# Fitting a minibinder to a RelE/ParE family toxin

This site on a type II toxin-antitoxin system RelE/ParE family toxin mixes aromatic rings, charged side chains and exposed backbone. A binder has to cover the greasy parts while finding partners for any polar groups it takes out of water.

Target sequence: MEFNENAYSLIISETVQEQLRGIKDYISANYFSEQAGANTVRNILYGLERLEVFPEAGFDADERVGCIIYPPLKTRCIILGDYLAFYHILEDRKAVFVSDIIHSKQDYIRLFKKK

Starting minibinder, 78 residues: NNDEDQVVTDEDWRLYREFRSAFNSLGERGLADYYKRRGEADELREILDRLVEIFDRAGAREGLEKMKRIREEMLRLL

Predicted starting complex, target first:
Amino acid sequence: MEFNENAYSLIISETVQEQLRGIKDYISANYFSEQAGANTVRNILYGLERLEVFPEAGFDADERVGCIIYPPLKTRCIILGDYLAFYHILEDRKAVFVSDIIHSKQDYIRLFKKK
Amino acid sequence: NNDEDQVVTDEDWRLYREFRSAFNSLGERGLADYYKRRGEADELREILDRLVEIFDRAGAREGLEKMKRIREEMLRLL
């Protein structure tokens, strides 16, 4: 018997792919180690995989920010080490779409309210 | 960045991943036998209870029912 509970596919936006490359480059330079940068990105991607099984794993980001970040979509957020991943559940496609990866110390509330 | 709002934590995810890997490698009987041979049947019972709780808390209804069935079958094997 096989136990596989992946009910949702995971879609990483082009924006997030660029953000991950930026994170990799920043960490590599900051710690003088390409492996540190690669490990950071690997750990982020590993943490995102939980959304394929538990799409509701994250908290309500719209409530936390105080506005609808991406109308008409509901935005959720999970904590991945020092980073926050913002995502949407696309029920009609059985998919989770990851829209942003932001460092937890960034003022993301101000950033999103400028939209 | 309050972990209290997060429904499935890093620890929860690790537990699920490790169980899934072992279960798919050994099957229900093989995994139960593995824990029994090590004298760790109680540890497996606790793992199964925690996994059911994770699926329940996360609202993963289809996975919850499957996890409950797996737990019941594995408890019979212990």

At the start, the binder's helices gather around target Phe3 and Phe54, while its N-terminal loop runs past target Ala57 and Ile79. Each trial mutates the incumbent, the best design so far, and is compared with it. All structures and outcomes here are computed predictions, not laboratory measurements.

## Trial 1: N24T+E28M

Q: How would you rate N24T+E28M: helpful, harmful or neutral?

A: Neutral, by prediction, so the incumbent stays. Binder Asn24 lies against target Glu2 and Phe3 and hydrogen-bonds to the latter's backbone, while binder Glu28 touches target Met1. Neither replacement keeps a steady contact. New packing elsewhere, including binder Arg69 against target Met1, may compensate.

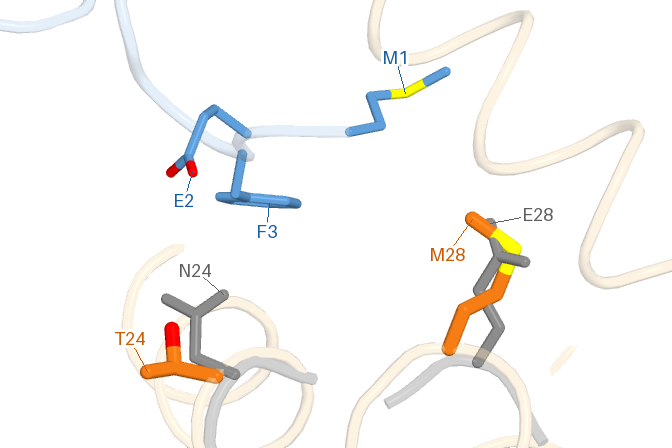
N24T+E28M near target Met1, Glu2 and Phe3, with old side chains gray, new ones orange and target residues blue. Only one of the repeated predictions is pictured each time, with dashes for its possible hydrogen bonds; the text goes by what most predictions agree on, which may be fewer bonds.

## Trial 2: F23L+G63T

Q: Could F23L+G63T weaken the interaction with the target?

A: Unlikely; predicted binding stays similar, and the pair is not kept. In binder helix 1, Leu23 still meets target Phe3 but loses the ring's contact with target Met1. In helix 4, Thr63 rests against target Glu5, which glycine only grazes, yet there is no net gain.

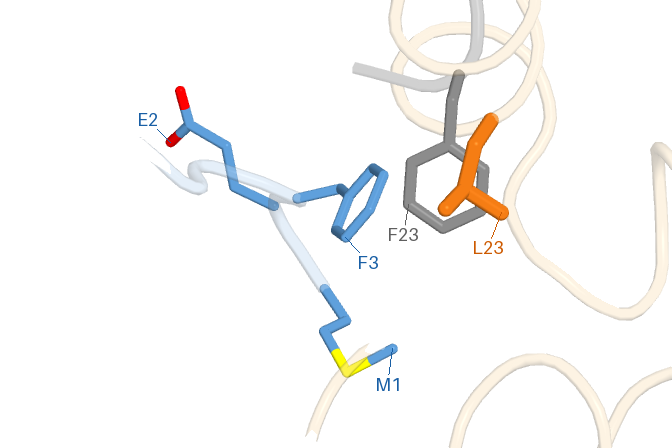
F23L beside target Met1, Glu2 and Phe3.

## Trial 3: F23L

Q: Would you expect F23L alone to destabilise the complex?

A: No, modelled stability is about the same, and Phe23 stays in the incumbent. Leucine again keeps target Phe3 and gives up Met1, suggesting that a sizeable aliphatic side chain can stand in for the ring.

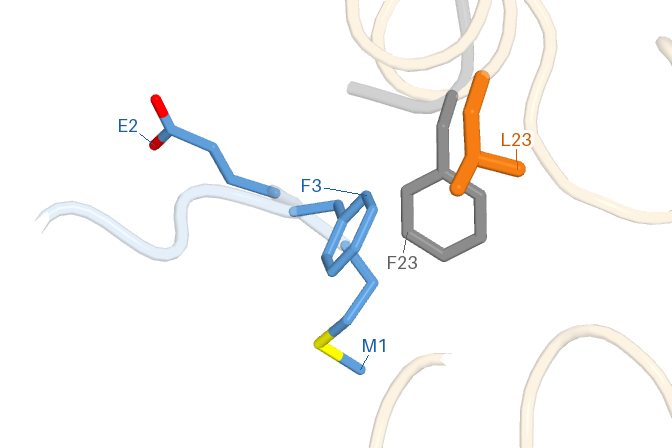
F23L with target Met1, Glu2 and Phe3.

## Trial 4: V8D+R14F

Q: Would V8D+R14F hurt the binder's grip?

A: Yes, predicted binding is far weaker, and the pair is dropped. Binder Val8 nestles against target Phe54 and Ala57, with its backbone hydrogen-bonded to target Arg50; binder Arg14 only brushes target Tyr46. The variant cannot be placed reliably on the target. Burying a charge at position 8 is a plausible cause, but neither mutation is tested alone.

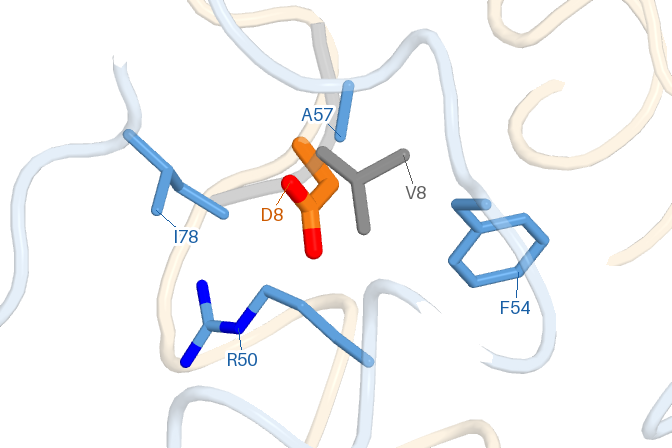
V8D among target Arg50, Phe54, Ala57 and Ile78.

## Trial 5: R20K+A60V

Q: What is the effect of R20K+A60V on binding?

A: Positive, as predicted for the pair together, and this becomes the incumbent. Binder Lys20 keeps arginine's contact with target Phe3 and adds target Asn4. In a binder loop, Val60 meets target Phe54 as alanine does, perhaps covering the ring more fully. This trial cannot divide the credit.

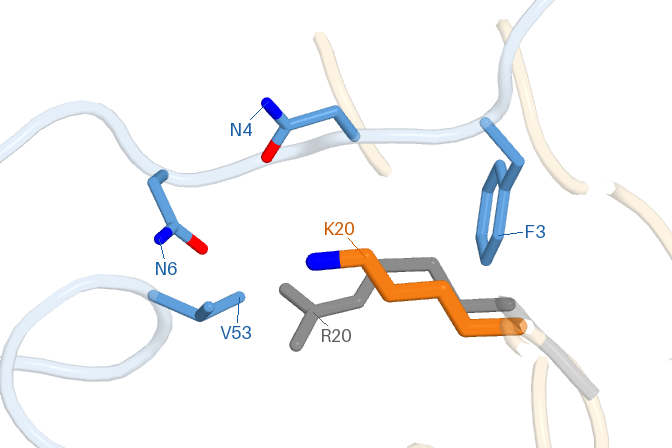
R20K near target Phe3, Asn4, Asn6 and Val53.

## Trial 6: Q6I+M67V

Q: Does Q6I+M67V help, hurt or make no difference?

A: It hurts predicted binding and is discarded. Binder Gln6 lies along target strand residues Ile78 and Ile79, hydrogen-bonding to the Ile79 backbone. Isoleucine's side chain cannot make that bond and touches only Ile79; the neighbouring backbone bonds to target Ala57 also disappear. Binder Val67 still meets target Phe3, but binder Lys66 loses its salt bridge to target Glu5. Either mutation could contribute.

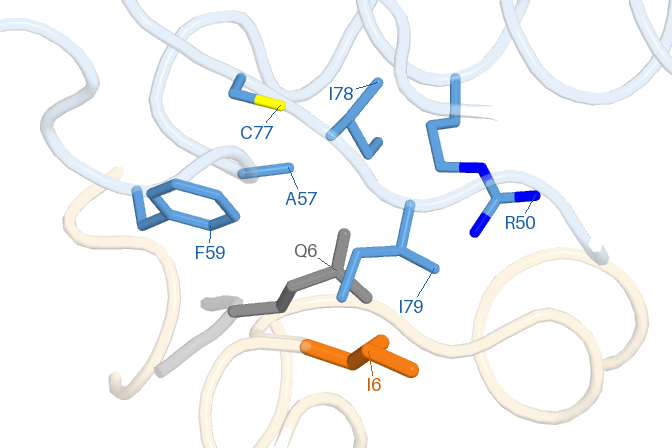
Q6I near target Ala57, Ile78 and Ile79.

## Trial 7: D10L+I70P

Q: Could D10L+I70P weaken the interaction?

A: Yes, it is predicted to, so the incumbent stands. At binder position 10, a salt bridge to target Arg50 gives way to leucine packing against target Tyr46. Binder Pro70 loses isoleucine's hold on target Phe3 and, lacking a backbone NH, may disturb helix 4. These costs cannot be separated here.

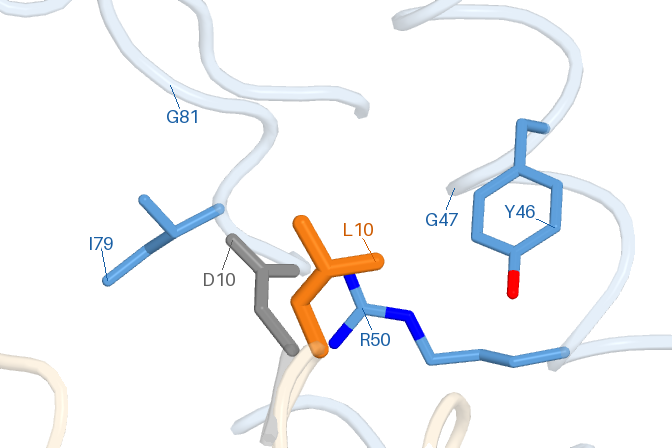
D10L near target Tyr46 and Arg50.

## Trial 8: A58N

Q: Would you expect A58N to destabilise the complex?

A: Yes, the modelled complex fares far worse, and alanine stays. Position 58 in binder helix 3 touches target Phe54 with either side chain. However, binder Gln6 loses target Ile78, and binder Val8 loses its backbone bond to target Ala57. A larger, polar amide may fit poorly beside the ring and unsettle the binder's loop.

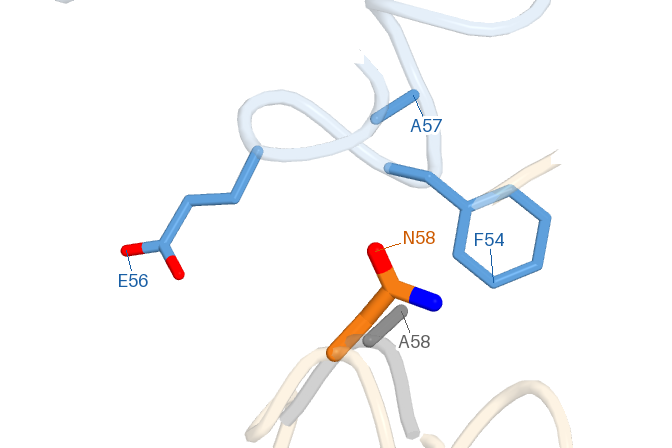
A58N beside target Phe54, Glu56 and Ala57.

## Trial 9: Q6L+K20F

Q: Would Q6L+K20F loosen the binder's grip?

A: Yes, greatly, according to the prediction, and it is rejected. Leucine removes the amide that links binder Gln6 to the backbone of target Ile79. Phenylalanine puts a rigid ring where flexible binder Lys20 meets target Phe3 and Asn4. No trustworthy bound arrangement emerges, so contacts cannot tell us which matters more.

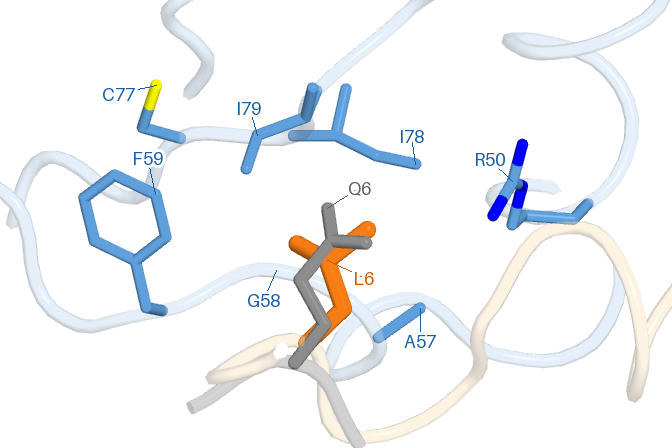
Q6L near target Arg50, Ala57, Ile78 and Ile79.

## Trial 10: F23A

Q: What does F23A do to binding?

A: The computed effect is negative, so the ring stays. Binder Phe23 leans on target Phe3, whereas alanine merely grazes target Met1. Since leucine is tolerated, this position seems to need hydrophobic reach more than aromaticity.

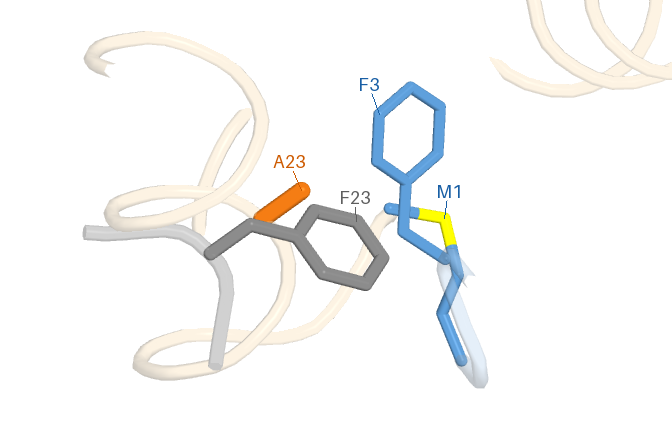
F23A beside target Met1 and Phe3.

## Trial 11: V7M+R17F

Q: Is V7M+R17F helpful, harmful or neutral?

A: Harmful to predicted binding, and it is not kept. Binder Met7 preserves valine's packing and backbone bond with target Ala57. Binder position 17 trades a salt bridge to target Glu49 for contact with target Tyr46. Losing the charge pair may explain the decline, though methionine could share the blame.

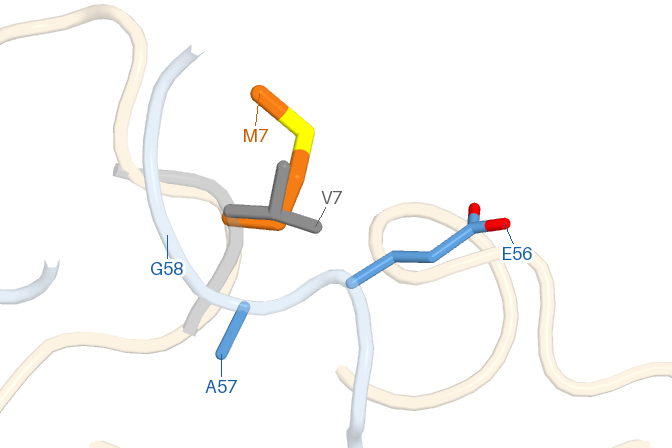
V7M beside target Glu56, Ala57 and Gly58.

## Trial 12: D5Y+K20H

Q: Could D5Y+K20H weaken the interaction?

A: Yes, weaker binding is expected, and the incumbent remains. Binder Asp5 forms a salt bridge with target Arg64, while uncharged tyrosine only skims Arg64 and Phe59. Binder His20 keeps target Phe3 but loses Asn4, and binder Asn24 lets go of target Phe3. Both regions lose polar contacts, so either could be responsible.

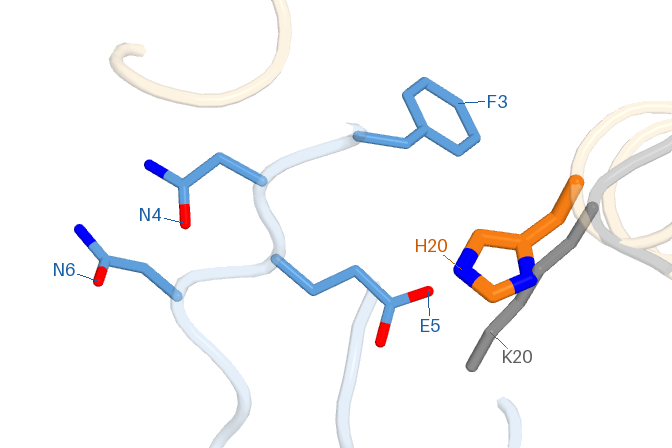
K20H near target Phe3, Asn4, Glu5 and Asn6.

## Trial 13: Q6L

Q: Would you expect Q6L alone to destabilise the complex?

A: Yes, predicted stability falls, and it is dropped. Binder Leu6 keeps glutamine's packing against target Ile78 and Ile79 but loses the hydrogen bond to the backbone. Hydrophobic contact apparently cannot replace that bond. The decline is smaller than in trial 9, suggesting that K20F adds harm there.

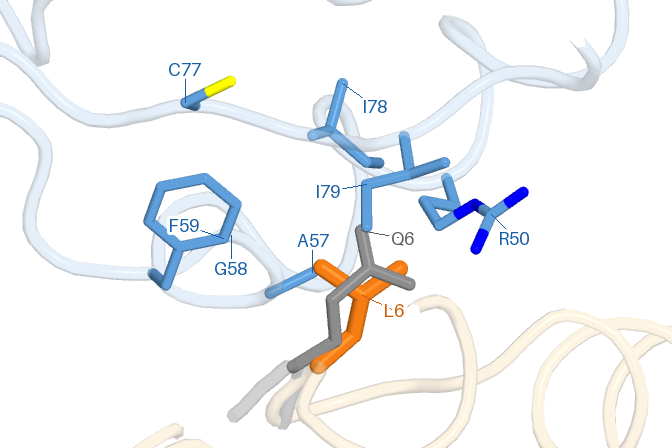
Q6L with target Cys77, Ile78 and Ile79.

## Trial 14: Q6E

Q: Would Q6E hurt the binder's grip?

A: No, predicted binding holds steady, and the incumbent is unchanged. Binder Glu6 keeps the bond to the backbone of target Ile79, loses target Ile78 and gains a salt bridge to target Arg50. This fits a need for a hydrogen-bond acceptor, with no net reward for the charge.

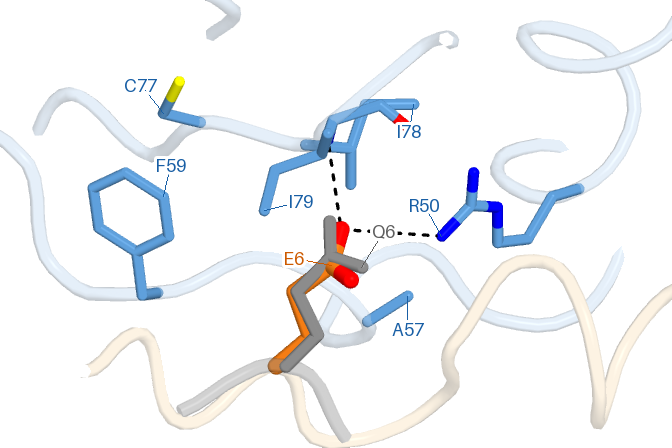
Q6E near target Arg50, Ile78 and Ile79.

## Trial 15: Q6N

Q: What is the effect of Q6N on binding?

A: Positive, by a large predicted margin, making this the new incumbent. Binder Asn6 retains glutamine's packing against target Ile78 and Ile79 and its bond to the backbone, while binder Val8 gains packing against target Arg50. The shorter amide may seat the loop more snugly, although such similar contacts do not explain the size of the gain.

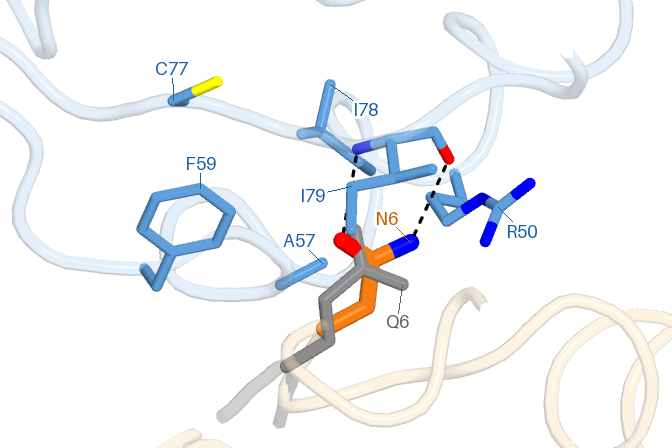
Q6N near target Arg50, Ile78 and Ile79.

## Trial 16: K20R

Q: How would you rate K20R: helpful, harmful or neutral?

A: Neutral in the prediction, so lysine stays. Binder Arg20 likewise touches target Phe3 and adds a hydrogen bond to the target's own Asn6. Either long, positive side chain seems to serve, which points to A60V as the likelier source of the gain in trial 5.

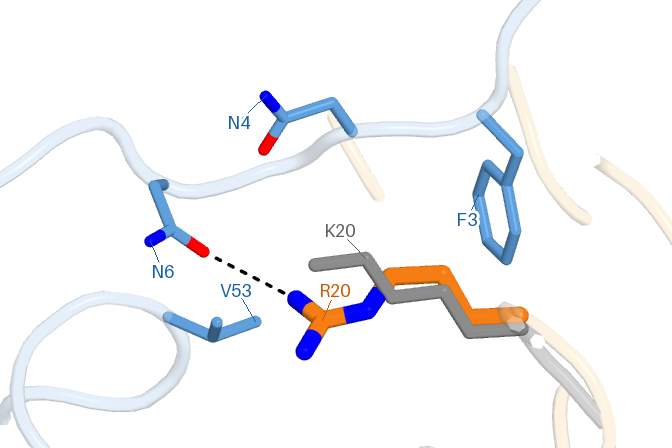
K20R near target Phe3, Asn4, Asn6 and Val53.

## Trial 17: D10Y

Q: Could D10Y weaken the interaction?

A: Yes, modelled binding weakens, and aspartate stays. Binder Tyr10 hardly reaches target Arg50, aspartate's salt-bridge partner. Binder Asp3 pairs with that arginine instead, but binder Val8, Phe55 and Val60 lose packing against target Arg50, Phe3 and Phe54, respectively. Consistent with trial 7, an acid at position 10 may help hold the binder in register.

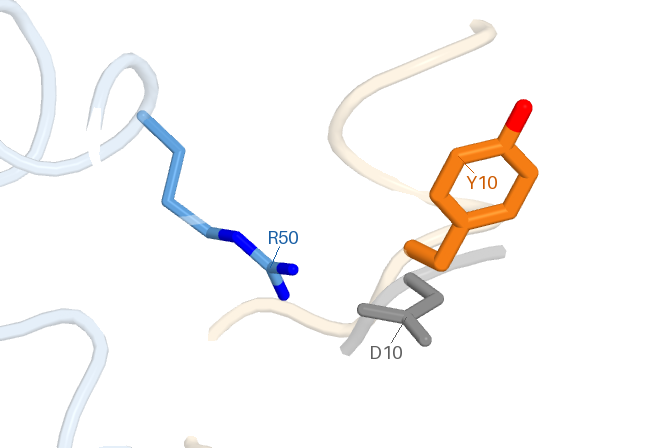
D10Y beside target Arg50.

## The resulting design

The best design carries Q6N+R20K+A60V. It is predicted to bind far better than the start, with a confidently modelled interface.

Final sequence: NNDEDNVVTDEDWRLYREFKSAFNSLGERGLADYYKRRGEADELREILDRLVEIFDRAGVREGLEKMKRIREEMLRLL

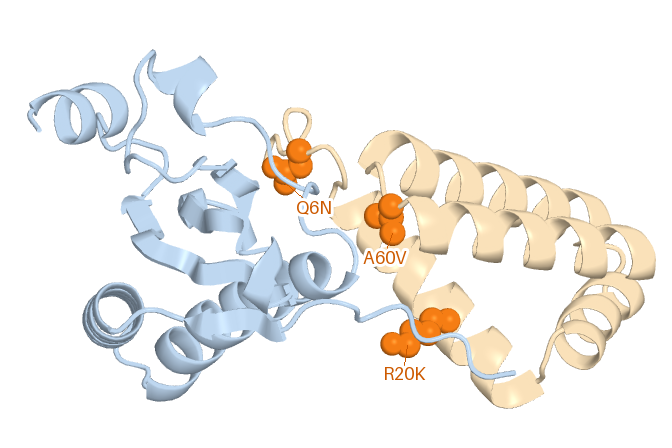
The final complex, with the target pale blue, the binder pale orange and the Q6N+R20K+A60V side chains as orange spheres.

## What this target wants from a binder

The predictions favor hydrophobic cover for the target's aromatic rings. Target Phe54 is surrounded by binder Val8, Trp13, Tyr16, Ile54, Phe55, Ala58 and Val60. Target Phe3 is covered by binder Tyr16, Phe19, Phe23, Phe55, Met67 and Ile70, with leucine acceptable at 23 and lysine or arginine alongside at 20. Several of these are never mutated, so their roles rest on modelled contacts alone.

Around that core, the predictions favor well-placed polar groups. Binder position 6 suits a side chain that hydrogen-bonds to the backbone of target Ile79, with asparagine the best tried. Aspartates at binder positions 5 and 10 pair with target Arg64 and Arg50, respectively.

In the binder, single mutations argue against leucine at 6, tyrosine at 10, alanine at 23 and especially asparagine at 58. Paired mutations warn, less certainly, against a charge at 8 and against rings in place of the charged residues at 5, 17 and 20.